An exposed β-strand edge poses a particular chemical problem: its backbone amides and carbonyls need partners in the right register, while the side chains alongside need a complementary surface. The site on this DUF4279 domain-containing protein from Thalassoglobus offered two such edges, with a helix and loops nearby.

The target sequence: MSVLRVYGQSLDLDAALAACRLKVCATQCRGEKGVSDSDRGFSQNAIFVEFTDVGIDDFERQVENALSFLSQNQTAIADLVGARGVEEAYLDCCIPRLDVAAQSAVFSTRLVHAAGRLNLGLCLSLYEVS

The starting minibinder, 86 residues long: MRRYTAVAFLRKKGDKVRALILNASPASPNPSPKDPVRVIFLVNEDFEALIEKKKRNVEAFLEELAKVDPELAERIKEELERELSQ

This is the structural model for those sequences.
């Protein structure tokens, strides 16, 4: 599962969700507790948009789907990322963590440029698989 | 908790940009399977300058590593060259 993550301590969730034209899959409210072990609750308000359900074993497809997502939703993403109170936003893709000295992931140049134009970071989430 | 050093790929080949993740410790404890290690790359319109800066950081890291563990430094260098040749 790959997700656009948008965070801000002062992000007005009600206003941003009302204006959002993307299919939001989850939100976080600062101060509320999730299923986490922490007593502190979430440190920021957040909006999450799943852009592909492609699994950890097909990173190339995650990159292709990320590029399609950015290309097809440029205005909606720019509006969300530029909303009042947004402090950080990034595309979160996943790969398995390998037991090697050096591990790589290959992004397309087009994805990197498209993300940069939209003020999005790129994120790799490395999951233990064994 | 974290065992990886993240570095962006320093050169494109065609339409590809390779991001490198270096394990600075060969002995890696197994973190929780539920909690991924997240590495965030900040990108902007000056992307080419960012690639070049990250390349220099990797080179500097390998020079320092070679002083304390030359065999590991050489193995990482070989794996990097293999990854960069694609």
């Amino acid at each position: 599962m790959s997700v656009l993550r948008v965070y801000g301590q002062s992000l007005d969730l009600d206003a941003a969700l009302a204006a959002c034209r993307l299919k939001v899959c989850a939100t976080q409210c600062r101060g509320e507790k999730g299923v986490s072990d922490s007593d502190r609750g979430f440190s920021q308000n957040a909006i999450f948009v799943e852009f592909t359900d492609v699994g950890i074993d097909d990173f190339e497809r995650q990159v292709e789907n990320a590029l399609s997502f950015l290309s097809q939703n440029q205005t909606a993403i720019a509006d969300l990322v530029g909303a009042r109170g947004v402090e950080e936003a990034y595309l979160d893709c996943c790969i398995p963590r390998l037991d090697v000295a050096a591990q790589s992931a290959v992004f397309s140049t087009r994805l990197v440029h498209a993300a940069g134009r939209l003020n999005l970071g790129l994120c790799l989430s490395l999951y233990e698989v064994s | 908790m974290r065992r990886y050093t993240a570095v962006a790929f320093l050169r494109k080949k065609g339409d590809k940009v390779r991001a490198l993740i270096l394990n600075a410790s060969p002995a890696s404890p197994n973190p929780s399977p539920k909690d991924p290690v997240r590495v965030i790359f900040l990108v902007n319109e000056d992307f080419e300058a960012l690639i070049e800066k990250k390349k220099r950081n990797v080179e500097a890291f390998l020079e320092e590593l070679a002083k304390v563990d030359p065999e590991l430094a050489e193995r990482i260098k070989e794996e990097l060259e293999r990854e960069l040749s694609q």

Nothing was measured at the bench; the structures were predicted, and each effect was judged from the computed interface. All substitutions were in the binder. Residues numbered above 86 are the target's, and lower numbers are the binder's unless marked.

At the start, the binder's second strand paired with target Ala101 to Phe107, and its third with Leu122 to Leu126. Its second helix lay beside Ala102 and Ser104. Each variant was built on, and compared with, the best design so far, the incumbent.

Val37Trp/Val39Leu/Glu79Trp was predicted to be very harmful. Val37 and Val39 had paired with target Leu126 and Leu124, and helical Glu79 had hydrogen-bonded to the Ala102 backbone. The variant could not be placed reliably, so crowding by the larger side chains was only a guess.

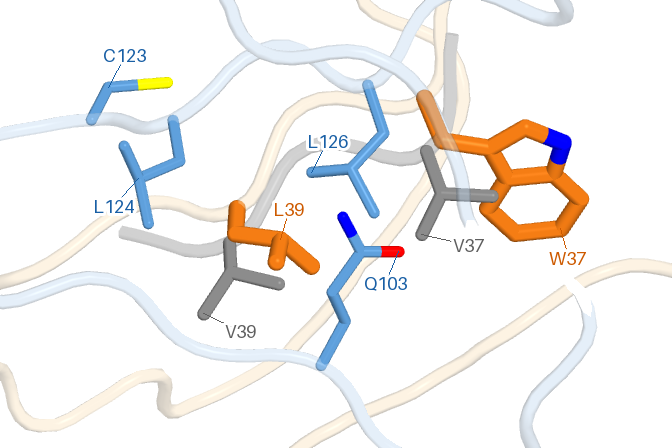
Val39Leu and Val37Trp near target Gln103, Cys123, Leu124 and Leu126, with old side chains gray, new ones orange and target residues blue. Each close-up shows one of several predicted models, with close polar atoms joined by dashes; the discussion ignores those that don't recur across predictions.

Ala19Phe/Asn44His/Glu83Gln was predicted to be harmless, but no improvement, and was not kept. Phe19, on the second strand, added packing against target Leu124, while Phe41 lost it, perhaps an even trade. Loop residue 44 still only grazed Gly116, and Gln83, on the second helix, preserved the hydrogen bond to Ser104.

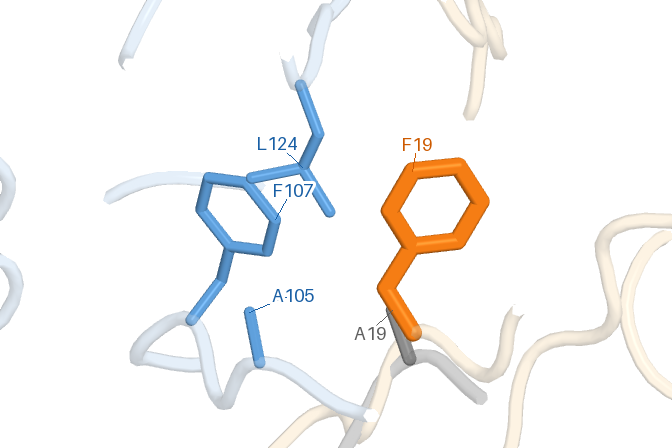
Ala19Phe with target Ala105, Phe107 and Leu124.

Lys16Arg/Asn23Phe/Leu72Tyr was much more likely to bind, by the model, and became the incumbent. At the end of the second strand, Asn23 had touched only target Ala101; Phe23 kept that backbone pairing and spread across Arg97, Gln103 and Leu126. A flat ring plausibly suited the aliphatic parts of those side chains. Arg16 added a hydrogen bond to Thr109 through its backbone, and helical Tyr72 reached Ala101, so the credit could not be divided.

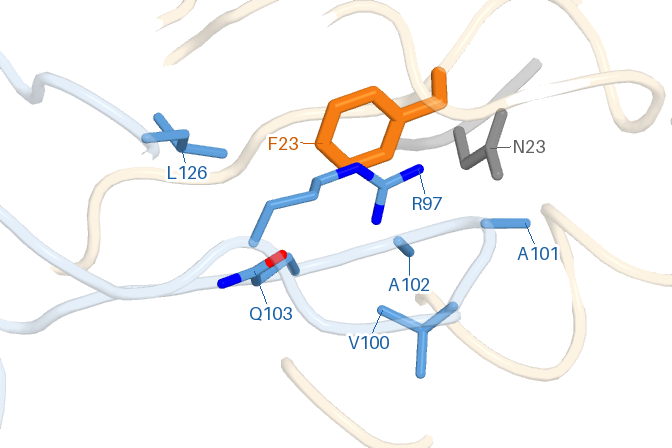
Asn23Phe among target Arg97, Ala101, Gln103 and Leu126.

Asp35Asn/Pro36Asn/Val39Leu made binding far less likely in the model. Both loop asparagines found hydrogen bonds, to target Arg97 and Glu128, but residue 36 lost its packing on Ser125, as did Arg38. Leu39 still paired with Leu124. Removing the rigid proline may have loosened the entry to the third strand.

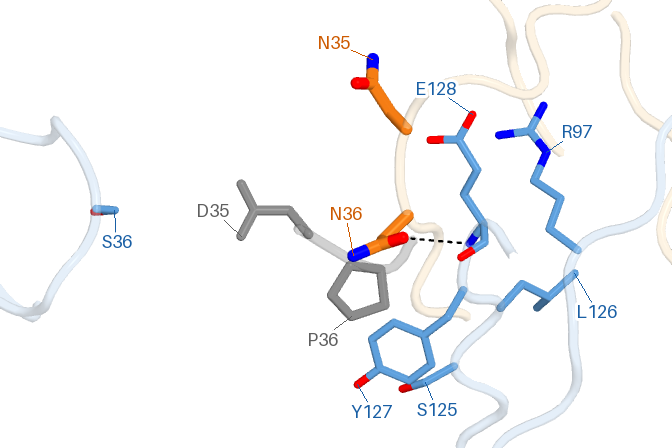
Pro36Asn and Asp35Asn near target Arg97, Ser125, Tyr127 and Glu128.

Ser32Thr/Pro36Lys/Glu83Lys was also predicted to do substantial harm. Residue 36 again left target Ser125, the loop lost its contacts with Glu128, and Lys83 gave up the Ser104 hydrogen bond. Lysine, unlike glutamate or glutamine, has no side-chain acceptor for a serine hydroxyl.

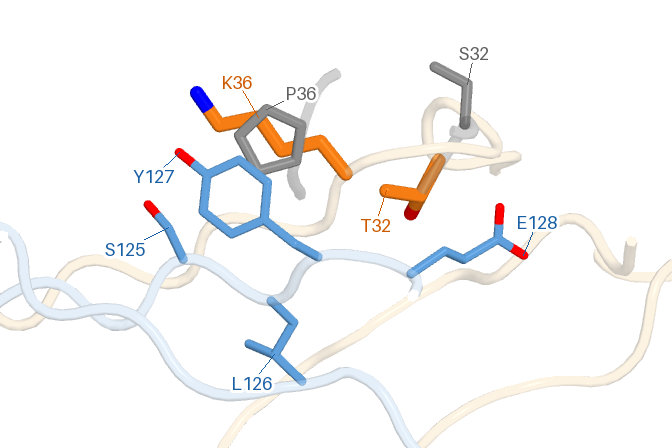
Pro36Lys and Ser32Thr near target Ser125, Tyr127 and Glu128.

With Asp15Phe/Val17Thr/Ile21Pro, the predicted chance of binding fell steeply, and no dependable pose emerged. The original residues had made backbone hydrogen bonds with target Thr109, Phe107 and Gln103, respectively. Proline lacks an amide hydrogen and fits poorly within a strand, making it a natural suspect.

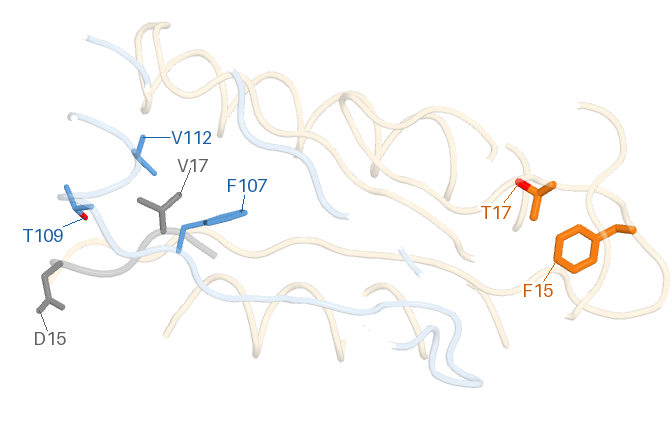
Val17Thr and Asp15Phe, laid onto the earlier design's pose, with target Phe107, Thr109 and Val112.

Phe23Gln/Ser32Arg/Val37Ile was, by the model, much less likely to bind. Gln23 hydrogen-bonded to target Arg97, Gln103 and nearby backbone, Arg32 formed a salt bridge with Glu128, and Ile37 kept its strand pairing. Yet the ring's packing on Leu126 was gone. Polar contacts must repay the cost of shedding water, and these may not have done so.

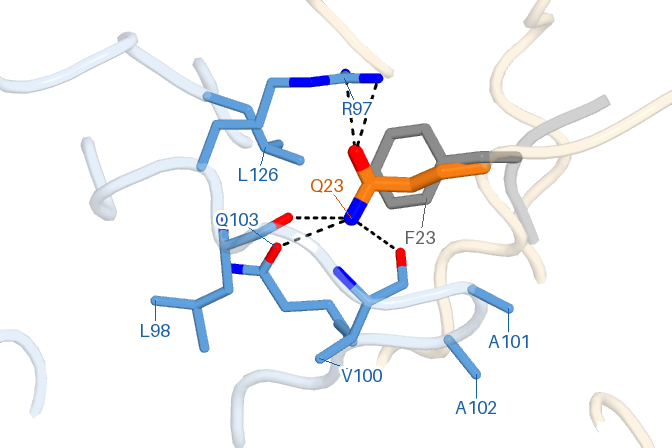
Phe23Gln among target Arg97, Leu98, Val100, Gln103 and Leu126.

Leu20Ile/Ala27Leu/Val37Ile was predicted to be helpful and became the new incumbent. In the loop after the second strand, Ala27 had made no lasting contact, whereas Leu27 lay against target Arg97, Asp99 and Glu128, presumably covering their methylene groups. This was the clearest structural gain, though it was not isolated. Ile20 only brushed Ser104, where leucine had packed, and Ile37 paired with Leu126 as before.

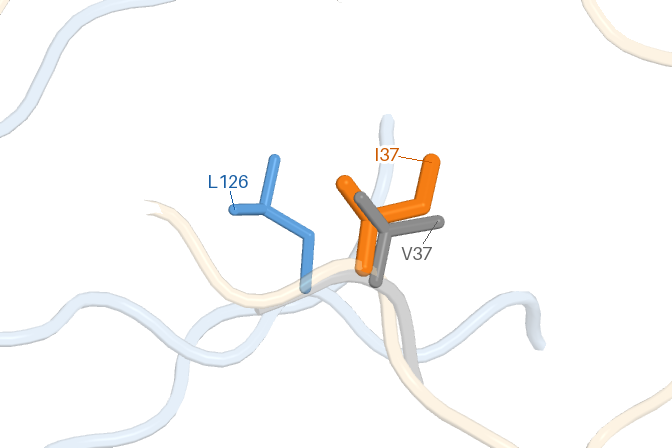
Val37Ile with target Leu126.

Val17Thr/Ser25Tyr/Glu79Ile came out as very harmful in the prediction. Thr17 stayed on target Val112 and added hydrogen bonds to Thr109, but Tyr25 lost serine's slight touch on Arg97, and neighbouring Leu27 left Arg97 and Asp99. Ile79 could not replace the glutamate's hydrogen bonds to the Ala101 and Ala102 backbone.

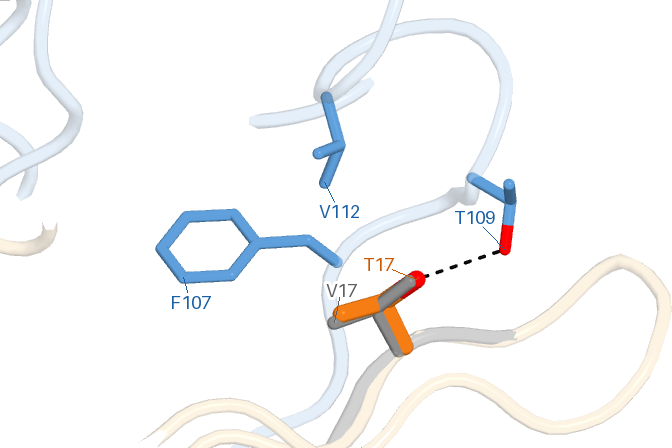
Val17Thr with target Phe107, Thr109 and Val112.

The model rated Phe23Ile/Leu27Tyr/Ser32Asp far less likely to bind. Ile23 retained only its backbone pairing with target Ala101, and neither Tyr27 nor Asp32 held a contact. The patch around Arg97 was thus uncovered, suggesting that shape mattered there as well as hydrophobicity.

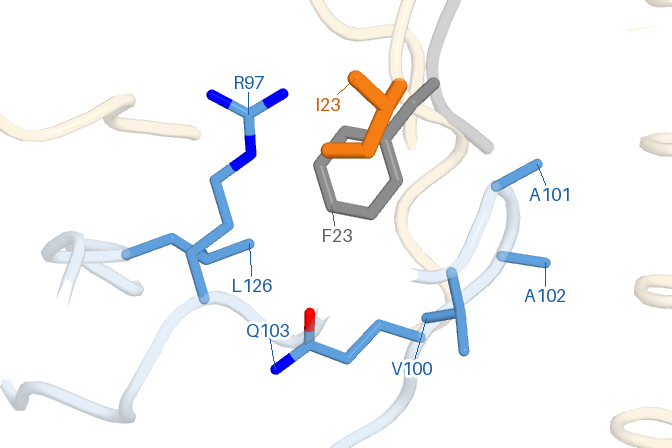
Phe23Ile near target Arg97, Ala101, Gln103 and Leu126.

Ser32Lys/Asp35Gln/Tyr72Ser was predicted to be strongly harmful. Lys32 packed on target Glu128, and residue 35 remained out of contact. The small Ser72 no longer reached Ala101, and Phe23 lost Gln103, so the tyrosine may have helped seat this end of the interface.

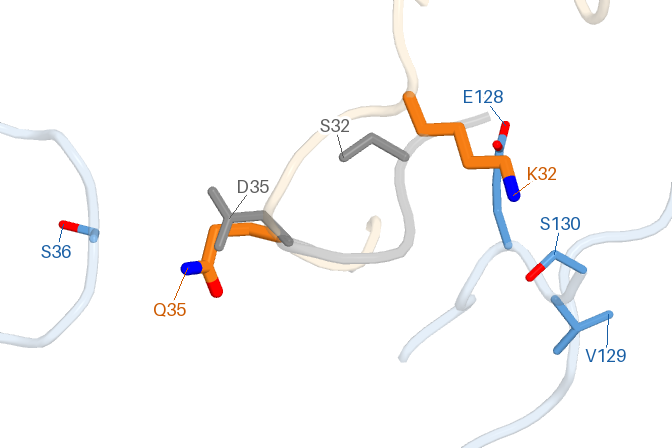
Ser32Lys and Asp35Gln near target Glu128, Val129 and Ser130.

Val17Leu/Leu27Ser/Arg38Gln was less likely to bind, by the model. Leu17 still met target Val112, but Ser27 kept only Asp99. On the third strand, Gln38 preserved the Ser125 hydrogen bond and escaped the like charge of target Arg5, at the price of the salt bridge to Asp92.

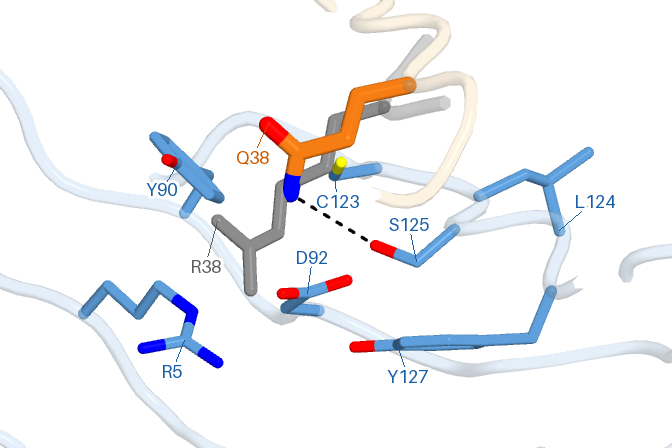
Arg38Gln near target Arg5, Asp92, Cys123 and Ser125.

Phe23Trp/Phe41Leu/Glu79Asp was predicted to be harmful too. Trp23 covered much of the same patch and hydrogen-bonded to target Gln103, but lost Val100. Leu41, on the third strand, added packing on Phe107 and Leu122. The shorter Asp79 hydrogen-bonded to Ala101 but no longer to Ala102, hinting that reach mattered along with charge.

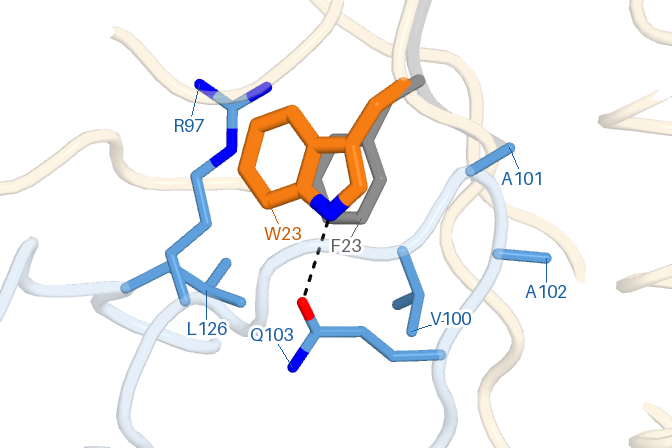
Phe23Trp among target Arg97, Val100, Ala101, Gln103 and Leu126.

Phe23Asn/Ile37Val/Arg38Gln lowered the modelled likelihood of binding. Asn23 retreated to target Ala101 alone, and although Val37 picked up Arg97, Gln38 again forfeited the Asp92 salt bridge. Losing either the ring or the charge pair could have been responsible.

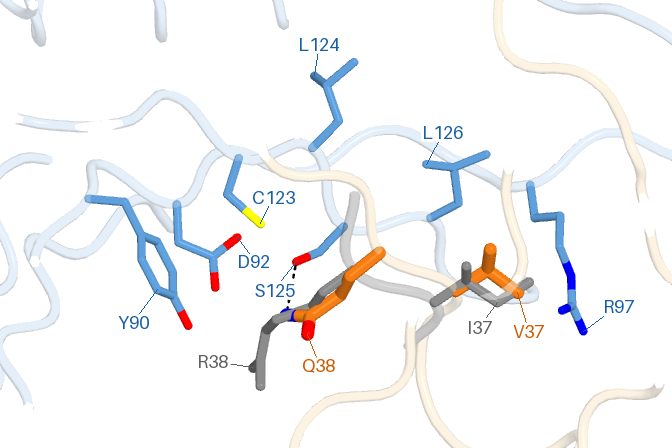
Arg38Gln and Ile37Val near target Asp92, Arg97, Ser125 and Leu126.

Ser25Gln/Ile40Leu/Tyr72Phe carried a large predicted penalty for such mild chemistry. On the third strand, Leu40 stayed on target Tyr90 but traded Cys123 for Gly121. Phe72, lacking the hydroxyl, only skimmed Ala101. Gln25 made no stable contact, and Leu27 lost Asp99 and Glu128, so a larger residue at 25 may again have disturbed the loop.

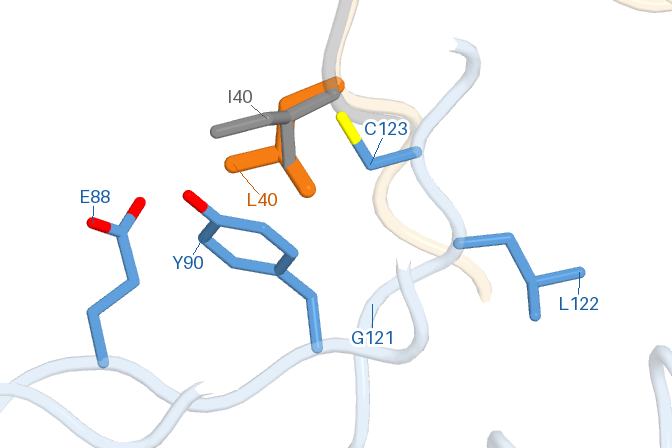
Ile40Leu near target Tyr90, Gly121 and Cys123.

Phe23Ile/Arg75Asp/Glu83Lys left the design much less likely to bind, according to the model. Ile23 packed only on target Arg97, a fraction of the ring's footprint. Along the second helix, Asp75 hardly reached Ala101, where the long arginine had rested, and Lys83 once more lost the Ser104 hydrogen bond.

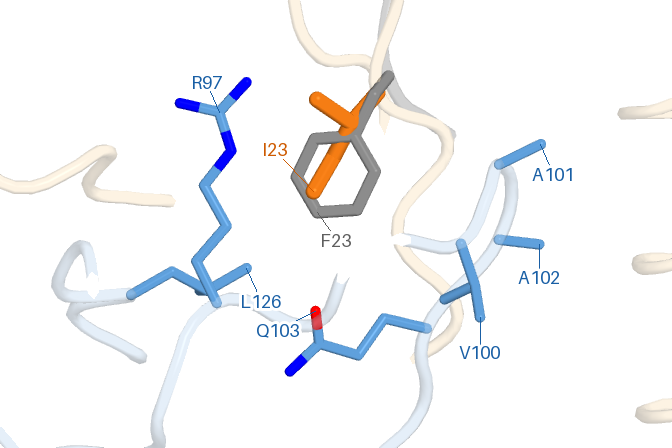
Phe23Ile with target Arg97, Val100, Ala101, Gln103 and Leu126.

For Leu27Ile/Val43Glu/Glu83Leu, the predicted harm was severe. Ile27 kept leucine's partners, while Leu83 packed on target Ser104 without hydrogen-bonding to it. Val43, just beyond the third strand, had nestled against Val112, Ala115 and Leu122; Glu43 left them entirely, as might be expected of a carboxylate facing a nonpolar patch.

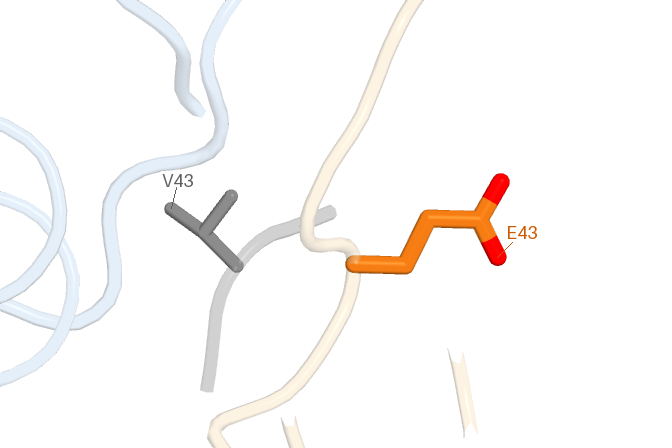
Val43Glu, with the old binder laid onto the new pose and no target residue close enough to be drawn.

Arg18Met/Ile40Thr/Glu79Ala was predicted to be harmful. Met18, on the second strand, lost the arginine's hydrogen bond to target Ser104 and its packing on Val106. Thr40 kept Tyr90 and Cys123, while Ala79 touched Ala101 and Ala102 but could not hydrogen-bond to their backbone.

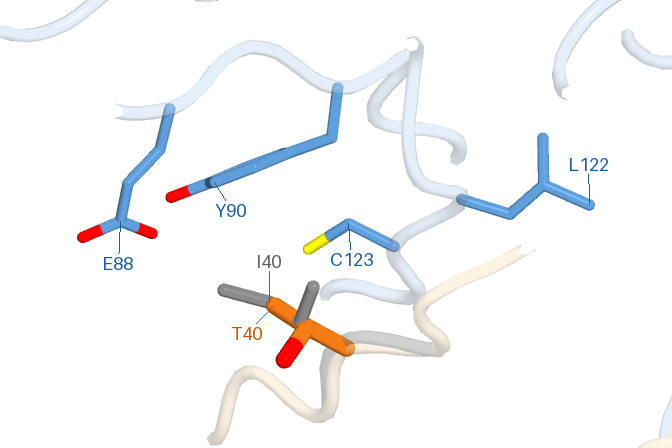
Ile40Thr near target Glu88, Tyr90, Leu122 and Cys123.

The best design overall therefore combined Lys16Arg/Asn23Phe/Leu72Tyr with Leu20Ile/Ala27Leu/Val37Ile. It had a confidently modelled interface and was predicted to be far more likely to bind than the start.

Its sequence: MRRYTAVAFLRKKGDRVRAIILFASPLSPNPSPKDPIRVIFLVNEDFEALIEKKKRNVEAFLEELAKVDPEYAERIKEELERELSQ

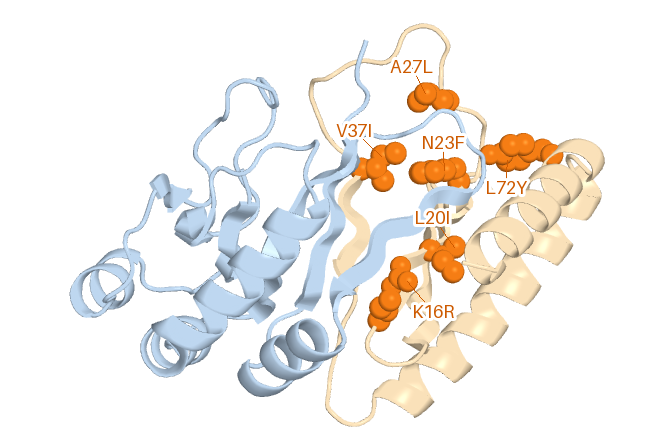
The final complex, with the target pale blue, the binder pale orange and side chains that differ from the start as orange spheres.

Because substitutions always came in groups, the preferences at individual positions remain inferences. The predictions favored backbone pairing along both target edges, through binder residues 15 to 23 and 37 to 41, with well-fitted nonpolar side chains around it: phenylalanine at 23 over Arg97, Gln103 and Leu126, leucine at 27 beside it, proline at 36 on Ser125 and Tyr127, isoleucine at 40 on Tyr90, and valine at 43 against Val112, Ala115 and Leu122. They also favored tyrosine at 72 against Ala101 and a few well-placed polar groups: Arg38 for Asp92, Glu79 for the Ala101 and Ala102 backbone, and Arg18 with glutamate or glutamine at 83 for Ser104. They argued against proline within a pairing strand, charge at 43, larger residues at 25 or 39, and exchanging the ring at 23 for extra hydrogen bonds.